Client: The target is an Hpt protein from Desulfovibrionaceae, or possibly one domain of it: MNIESLSDELILDTAKSLDRLDGEVEFLREIYGLFLEDGPTRLATISNALDEGDFIKASKAAHSLKGMCGTLNASALMELALELEMACRERNKAEAMRLKNEVERLLDVVVERIAAFMA

My starting nanobody, numbered sequentially along the chain, is: QVQLAETGGGLVQPGGARTLSCAASESSYRIYDAGWYRQAPGKPRELVAEIKLDGSTKYGDSLKGRFTISRDNAANTVNLQMNNLAPEDTALYYCNAKLLGRAKLPDYWGQGTQVTVSS

Where does it sit?

Consultant: On a mostly helical patch of the target, where hydrophobic L21, F27, I31 and L34 lie among charged residues such as R20, E24 and E30. The structures and binding outcomes here are all predictions, with no measurements behind them.

Client: The binder's G101, in CDR3, has no steady contact. Should I expect G101Y to boost binding?

Consultant: Yes, a boost is likely, and this becomes the template, the best design so far. The tyrosine only grazes target E30, so it may act by shaping the loop. Binder N73 gains a hydrogen bond to target R20's backbone, although binder L105 leaves target L34 and binder D72 nears the like-charged target D22.

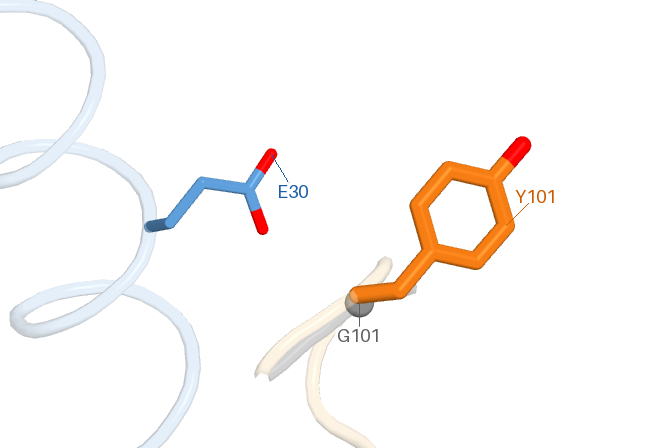
G101Y beside target E30, with the old residue gray, the new one orange and the target blue. These views use one predicted model apiece and draw its polar contacts as dashes; the discussion ignores those that don't recur across predictions.

Client: In CDR3, R102 hydrogen-bonds to target E30 through its backbone. Would you expect R102N to loosen the hold?

Consultant: No, the predicted hold is about the same, so the template stays. Asparagine keeps that bond, which suggests arginine's charge is dispensable.

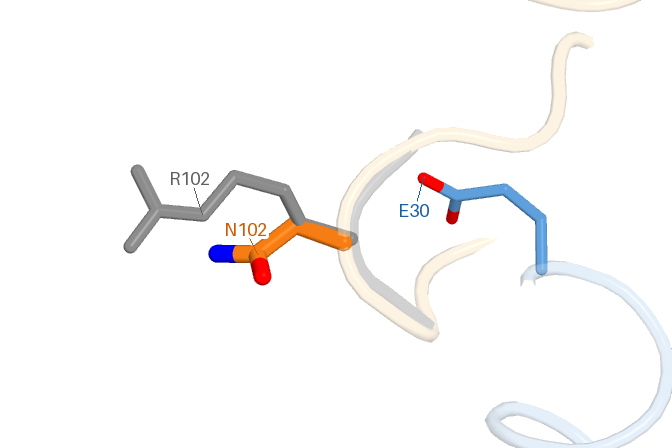
R102N with target E30.

Client: D54, in CDR2, brushes target R20. Does D54S leave binding unchanged?

Consultant: No, predicted binding falls sharply, with no reliable placement on the target. So faint a contact doesn't explain the drop. The template keeps D54.

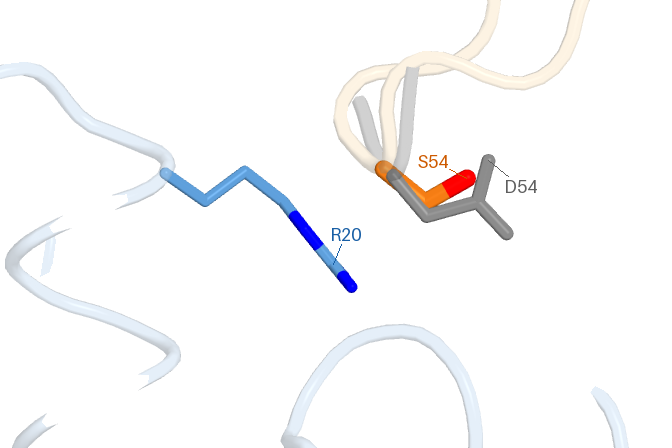
D54S laid onto the template's pose, with target R20.

Client: K52, also in CDR2, lacks a lasting contact. Does K52A cost us anything?

Consultant: No, modelled binding holds. Alanine makes no steady contact either, so the lysine probably contributes little. The template stands.

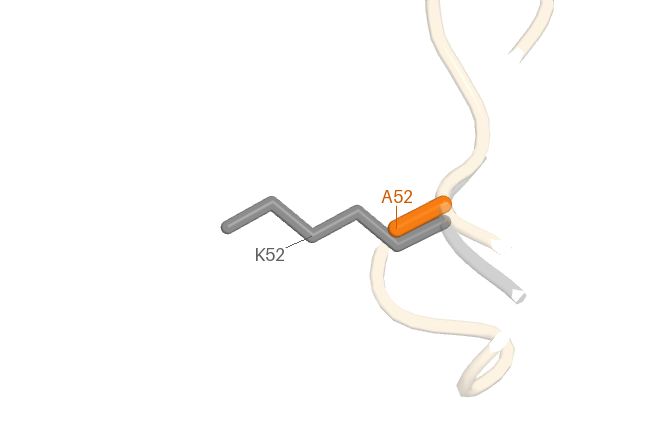
K52A, with no target residue close enough to draw.

Client: S56 in that loop has no regular partner either. Is S56N a help, a hindrance, or neither?

Consultant: Neither, really, in the prediction. Asparagine likewise stays clear of the target, and we leave it out.

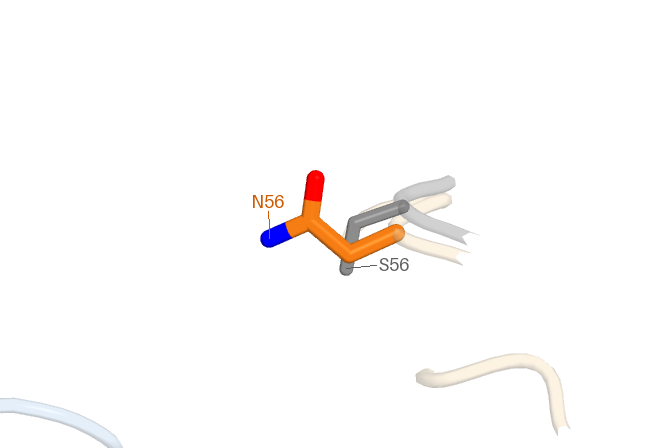
S56N, with no target residue within drawing range.

Client: Back to D54 and its light touch on target R20. Should I expect D54F to boost binding?

Consultant: No, expect a decline, so we pass on it. The ring lies against target R20, L21 and T71, and binder L105 regains target L34. But binder L53 loses target T71, and binder N73 loses its hydrogen bond. The bulk may displace its neighbours: new contacts can cost existing ones.

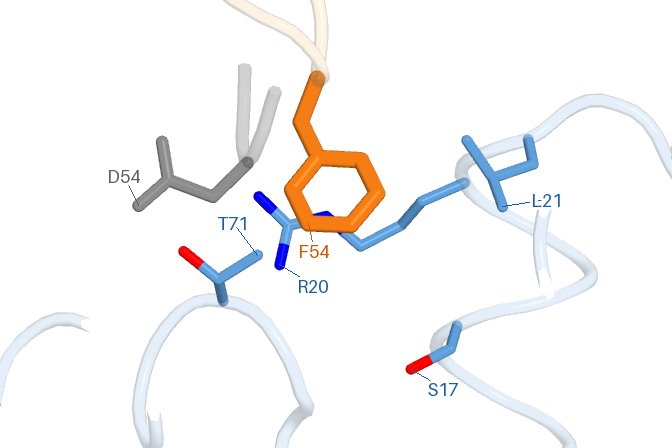
D54F among target S17, R20, L21 and T71.

Client: In CDR3, R102 has its backbone bond to target E30, while P106 has no steady contact. Would R102H+P106Y loosen the hold?

Consultant: No, it is predicted to tighten it, giving a new template. H102 keeps the bond and Y106 stays off the target. Binder A103 now bonds through its backbone to target E30 and rests on target G33, while binder L105 returns to target L34. The loop may sit better, though neither edit can claim the credit alone.

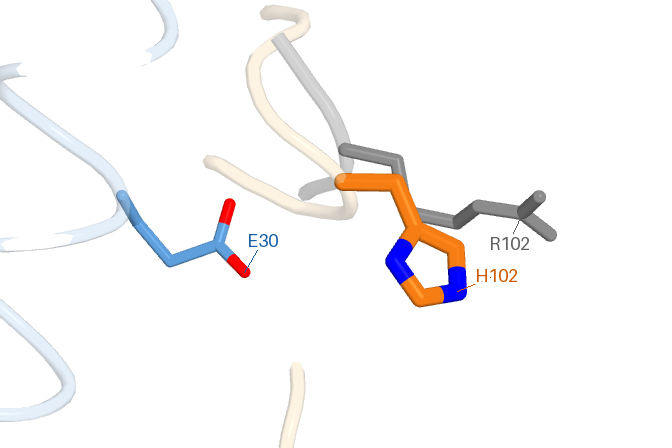
R102H with target E30.

Client: D54 still skims target R20, and S56 has no stable contact. Does D54S+S56N leave binding unchanged?

Consultant: No, computed binding drops steeply and the pose becomes uncertain, so we discard the pair. The separate designs point to D54S as the likelier cause, though the contacts don't show why.

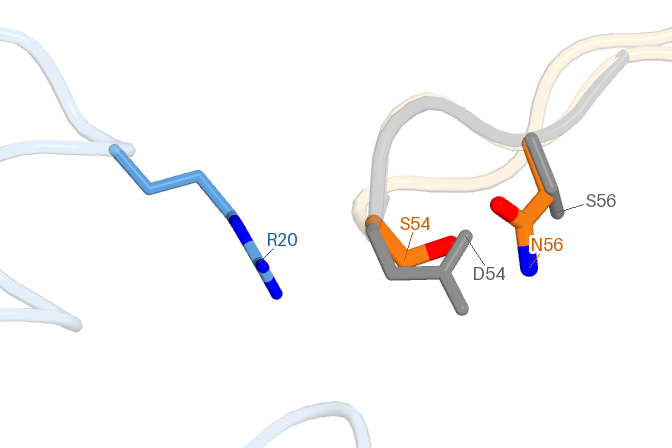
D54S+S56N laid onto the template's pose, with target R20.

Client: In CDR1, R30 forms a salt bridge with target E24 and leans on target F27, while Y32 meets target L34. CDR3's L100 covers target F27, E30, I31 and L34. Does R30T+Y32A+L100V cost us anything?

Consultant: Yes, much of the predicted binding is lost, with no convincing pose, and the template stays. All three side chains shrink, plausibly giving up both charge pairing and hydrophobic cover. Their shares can't be separated.

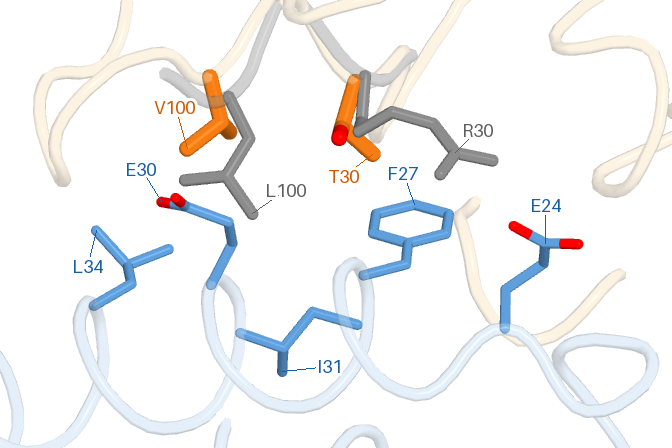
L100V and R30T laid onto the template's pose, with target E24, F27, E30, I31 and L34.

Client: The binder's Y32, L100 and L105 all meet target L34, with L100 also reaching target F27, E30 and I31. What is your verdict on Y32S+L100A+L105A?

Consultant: A major predicted hindrance, which we reject. No dependable pose emerges. Serine and alanine are probably too short, taken together, to shield the hydrophobic surface around target L34 from water.

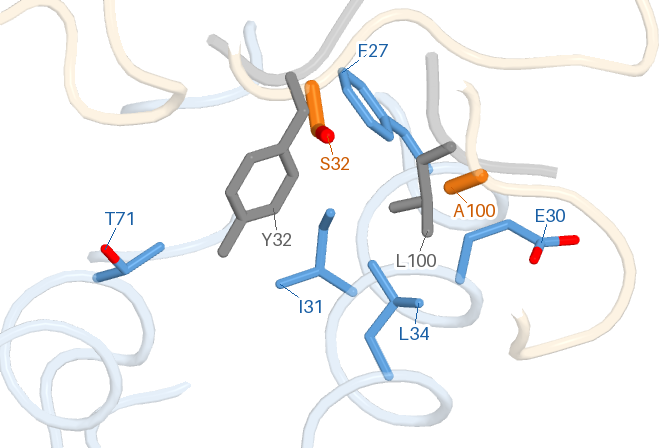
L100A and Y32S with target F27, E30, I31, L34 and T71.

Client: D54 grazes target R20, CDR3's K98 has no steady contact, and L100 lies across target F27, E30, I31 and L34. Should I expect D54S+K98D+L100I to boost binding?

Consultant: Yes, a boost is likely, and all three enter the template. S54 brushes target R20, G70 and T71, D98 has no steady partner, and I100 keeps the leucine's contacts except target I31. Binder K104 gains a salt bridge to target E37, while binder N73 leaves target L21. The bridge may help, but no single edit is isolated. Given its earlier results, the effect of D54S seems to depend on the surrounding sequence.

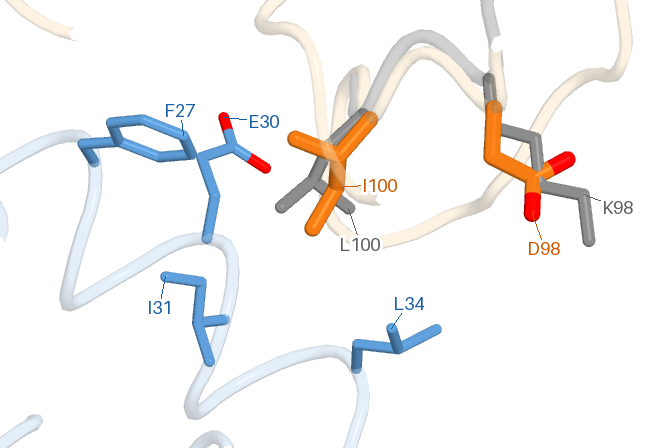
L100I and K98D with target F27, E30, I31 and L34.

Client: Y32 now rests on target L34 and T71, and L105 on target L34. Would Y32F+L105D loosen the hold?

Consultant: Yes, the modelled hold loosens greatly and no pose is trustworthy, so we keep the template. Putting a charge against the target's leucine is a plausible cause, but losing the tyrosine's hydroxyl could matter too.

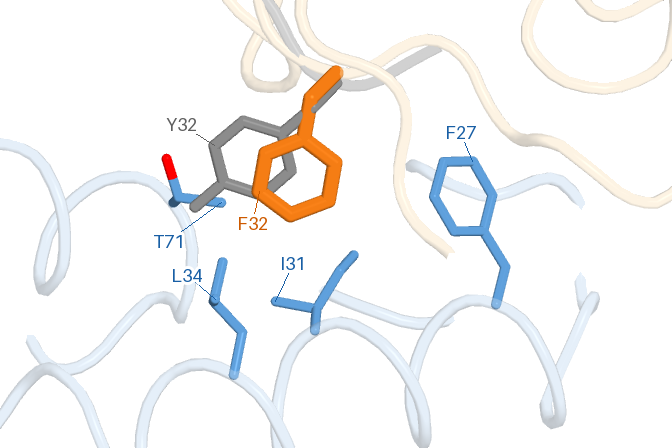
Y32F laid onto the template's pose, with target F27, I31, L34 and T71.

Client: R30 pairs with target E24 and touches target F27. A103 sits on target G33, its backbone bonded to target E30. Does R30I+A103Y leave binding unchanged?

Consultant: No, predicted binding goes far down, without a settled pose, and neither edit is kept. Isoleucine cannot form the salt bridge, and a rigid ring may fit poorly over target G33. Either or both could be responsible.

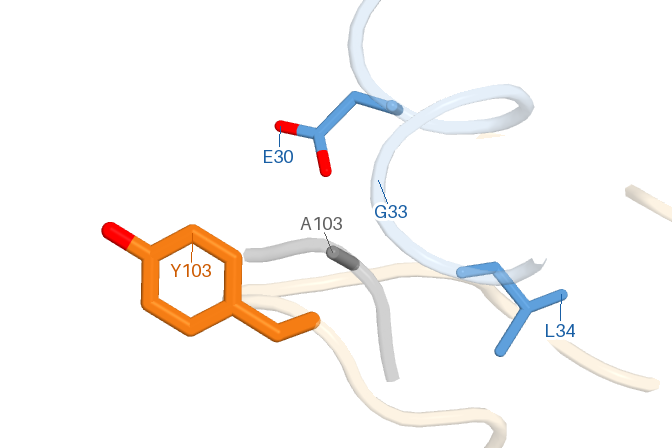
A103Y laid onto the template's pose, with target E30, G33 and L34.

Client: The binder's own I31, in CDR1, grazes target F27. CDR2's L53 nestles against target F27, I31 and T71, and S54 skims target R20, G70 and T71. Does I31V+L53A+S54K cost us anything?

Consultant: Yes, a large loss is predicted, with no credible placement, so the template stands. Alanine may leave a hydrophobic gap, and lysine may repel target R20, but this design can't separate the three edits.

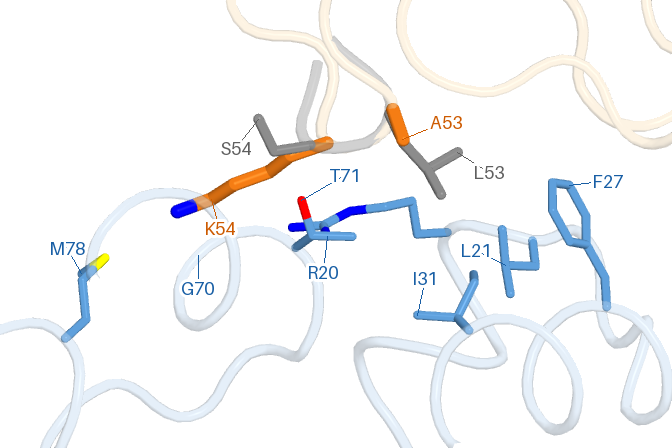
L53A and S54K laid onto the template's pose, with target R20, L21, F27, I31, G70, T71 and M78.

Client: Y32 contacts target L34 and T71, while L53 and S54 have the contacts just described. Is Y32H+L53G+S54R a help, a hindrance, or neither?

Consultant: A severe hindrance in the prediction, leaving the pose unresolved, and we set it aside. Again the leucine's bulk disappears and a positive charge arrives near target R20, now with a smaller, more polar ring at binder position 32. Any of these might contribute.

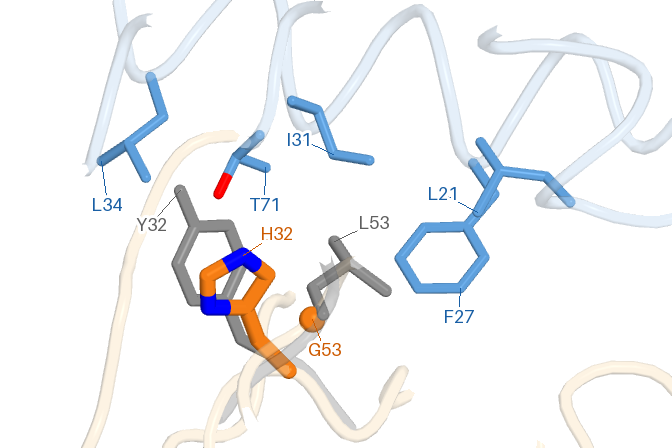
Y32H and L53G laid onto the template's pose, with target L21, F27, I31, L34 and T71.

Client: A103 has its backbone bond to target E30 and its contact with target G33. Should I expect A103R to boost binding?

Consultant: No, expect little change, and the template keeps alanine. Arginine preserves both interactions and also lies along target E30, but it approaches the positively charged target R29. Those effects may cancel. A long, flexible side chain does seem to fit here.

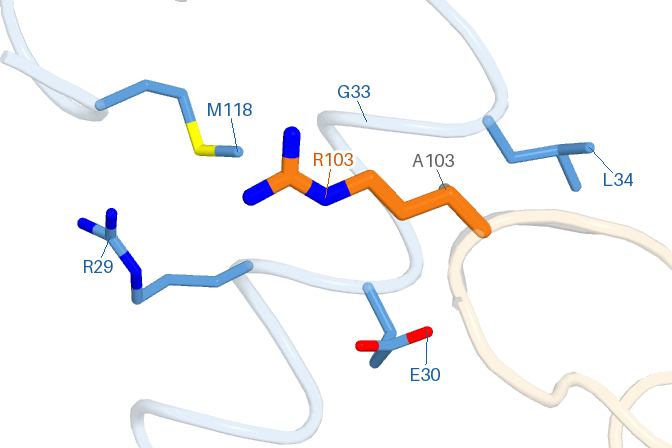
A103R with target R29, E30, G33, L34 and M118.

Client: L105 lies against target L34. Would you expect L105M to loosen the hold?

Consultant: Yes, the predicted hold loosens, so leucine stays. Methionine still reaches target L34, so the contacts alone don't explain it. Perhaps branched leucine fits more snugly than the more flexible chain.

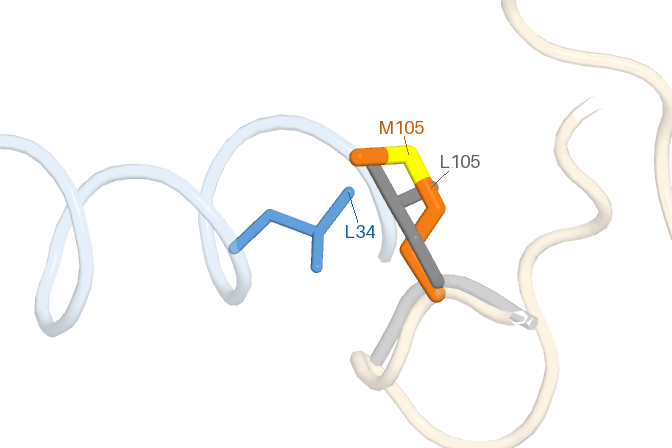
L105M against target L34.

Client: Which design is best overall?

Consultant: The one carrying D54S+K98D+L100I+G101Y+R102H+P106Y. It is predicted to bind far better than the start, and its modelled interface is confident: QVQLAETGGGLVQPGGARTLSCAASESSYRIYDAGWYRQAPGKPRELVAEIKLSGSTKYGDSLKGRFTISRDNAANTVNLQMNNLAPEDTALYYCNADLIYHAKLYDYWGQGTQVTVSS

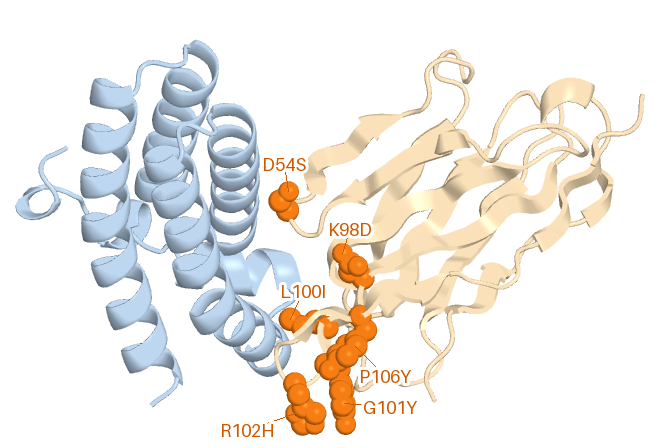
The final complex, with the target pale blue, the binder pale orange and the side chains changed from the start as orange spheres.

Client: So what does this target want from a binder?

Consultant: The predictions favor hydrophobic cover over target F27, I31 and L34, supplied by the binder's aromatic Y32 and branched L53, I100 and L105. Only position 105 has an edit of its own among those four, and there leucine beats methionine.

Around that core, they favor positive binder residues facing target acids, R30 with E24 and K104 with E37. Binder positions 102 and 103 bond to target E30 through their backbones and allow some side-chain variety, while framework N73 bonds to target R20's backbone. Tyrosine is preferred to glycine at binder position 101 despite scant contact, and positions 52 and 56 seem to matter little.

The predictions discourage combinations that shrink the core side chains, make them polar or remove binder R30. Take care at binder position 54: phenylalanine does worse than aspartate, lysine and arginine appear only in much poorer designs, and serine is favored only alongside K98D+L100I.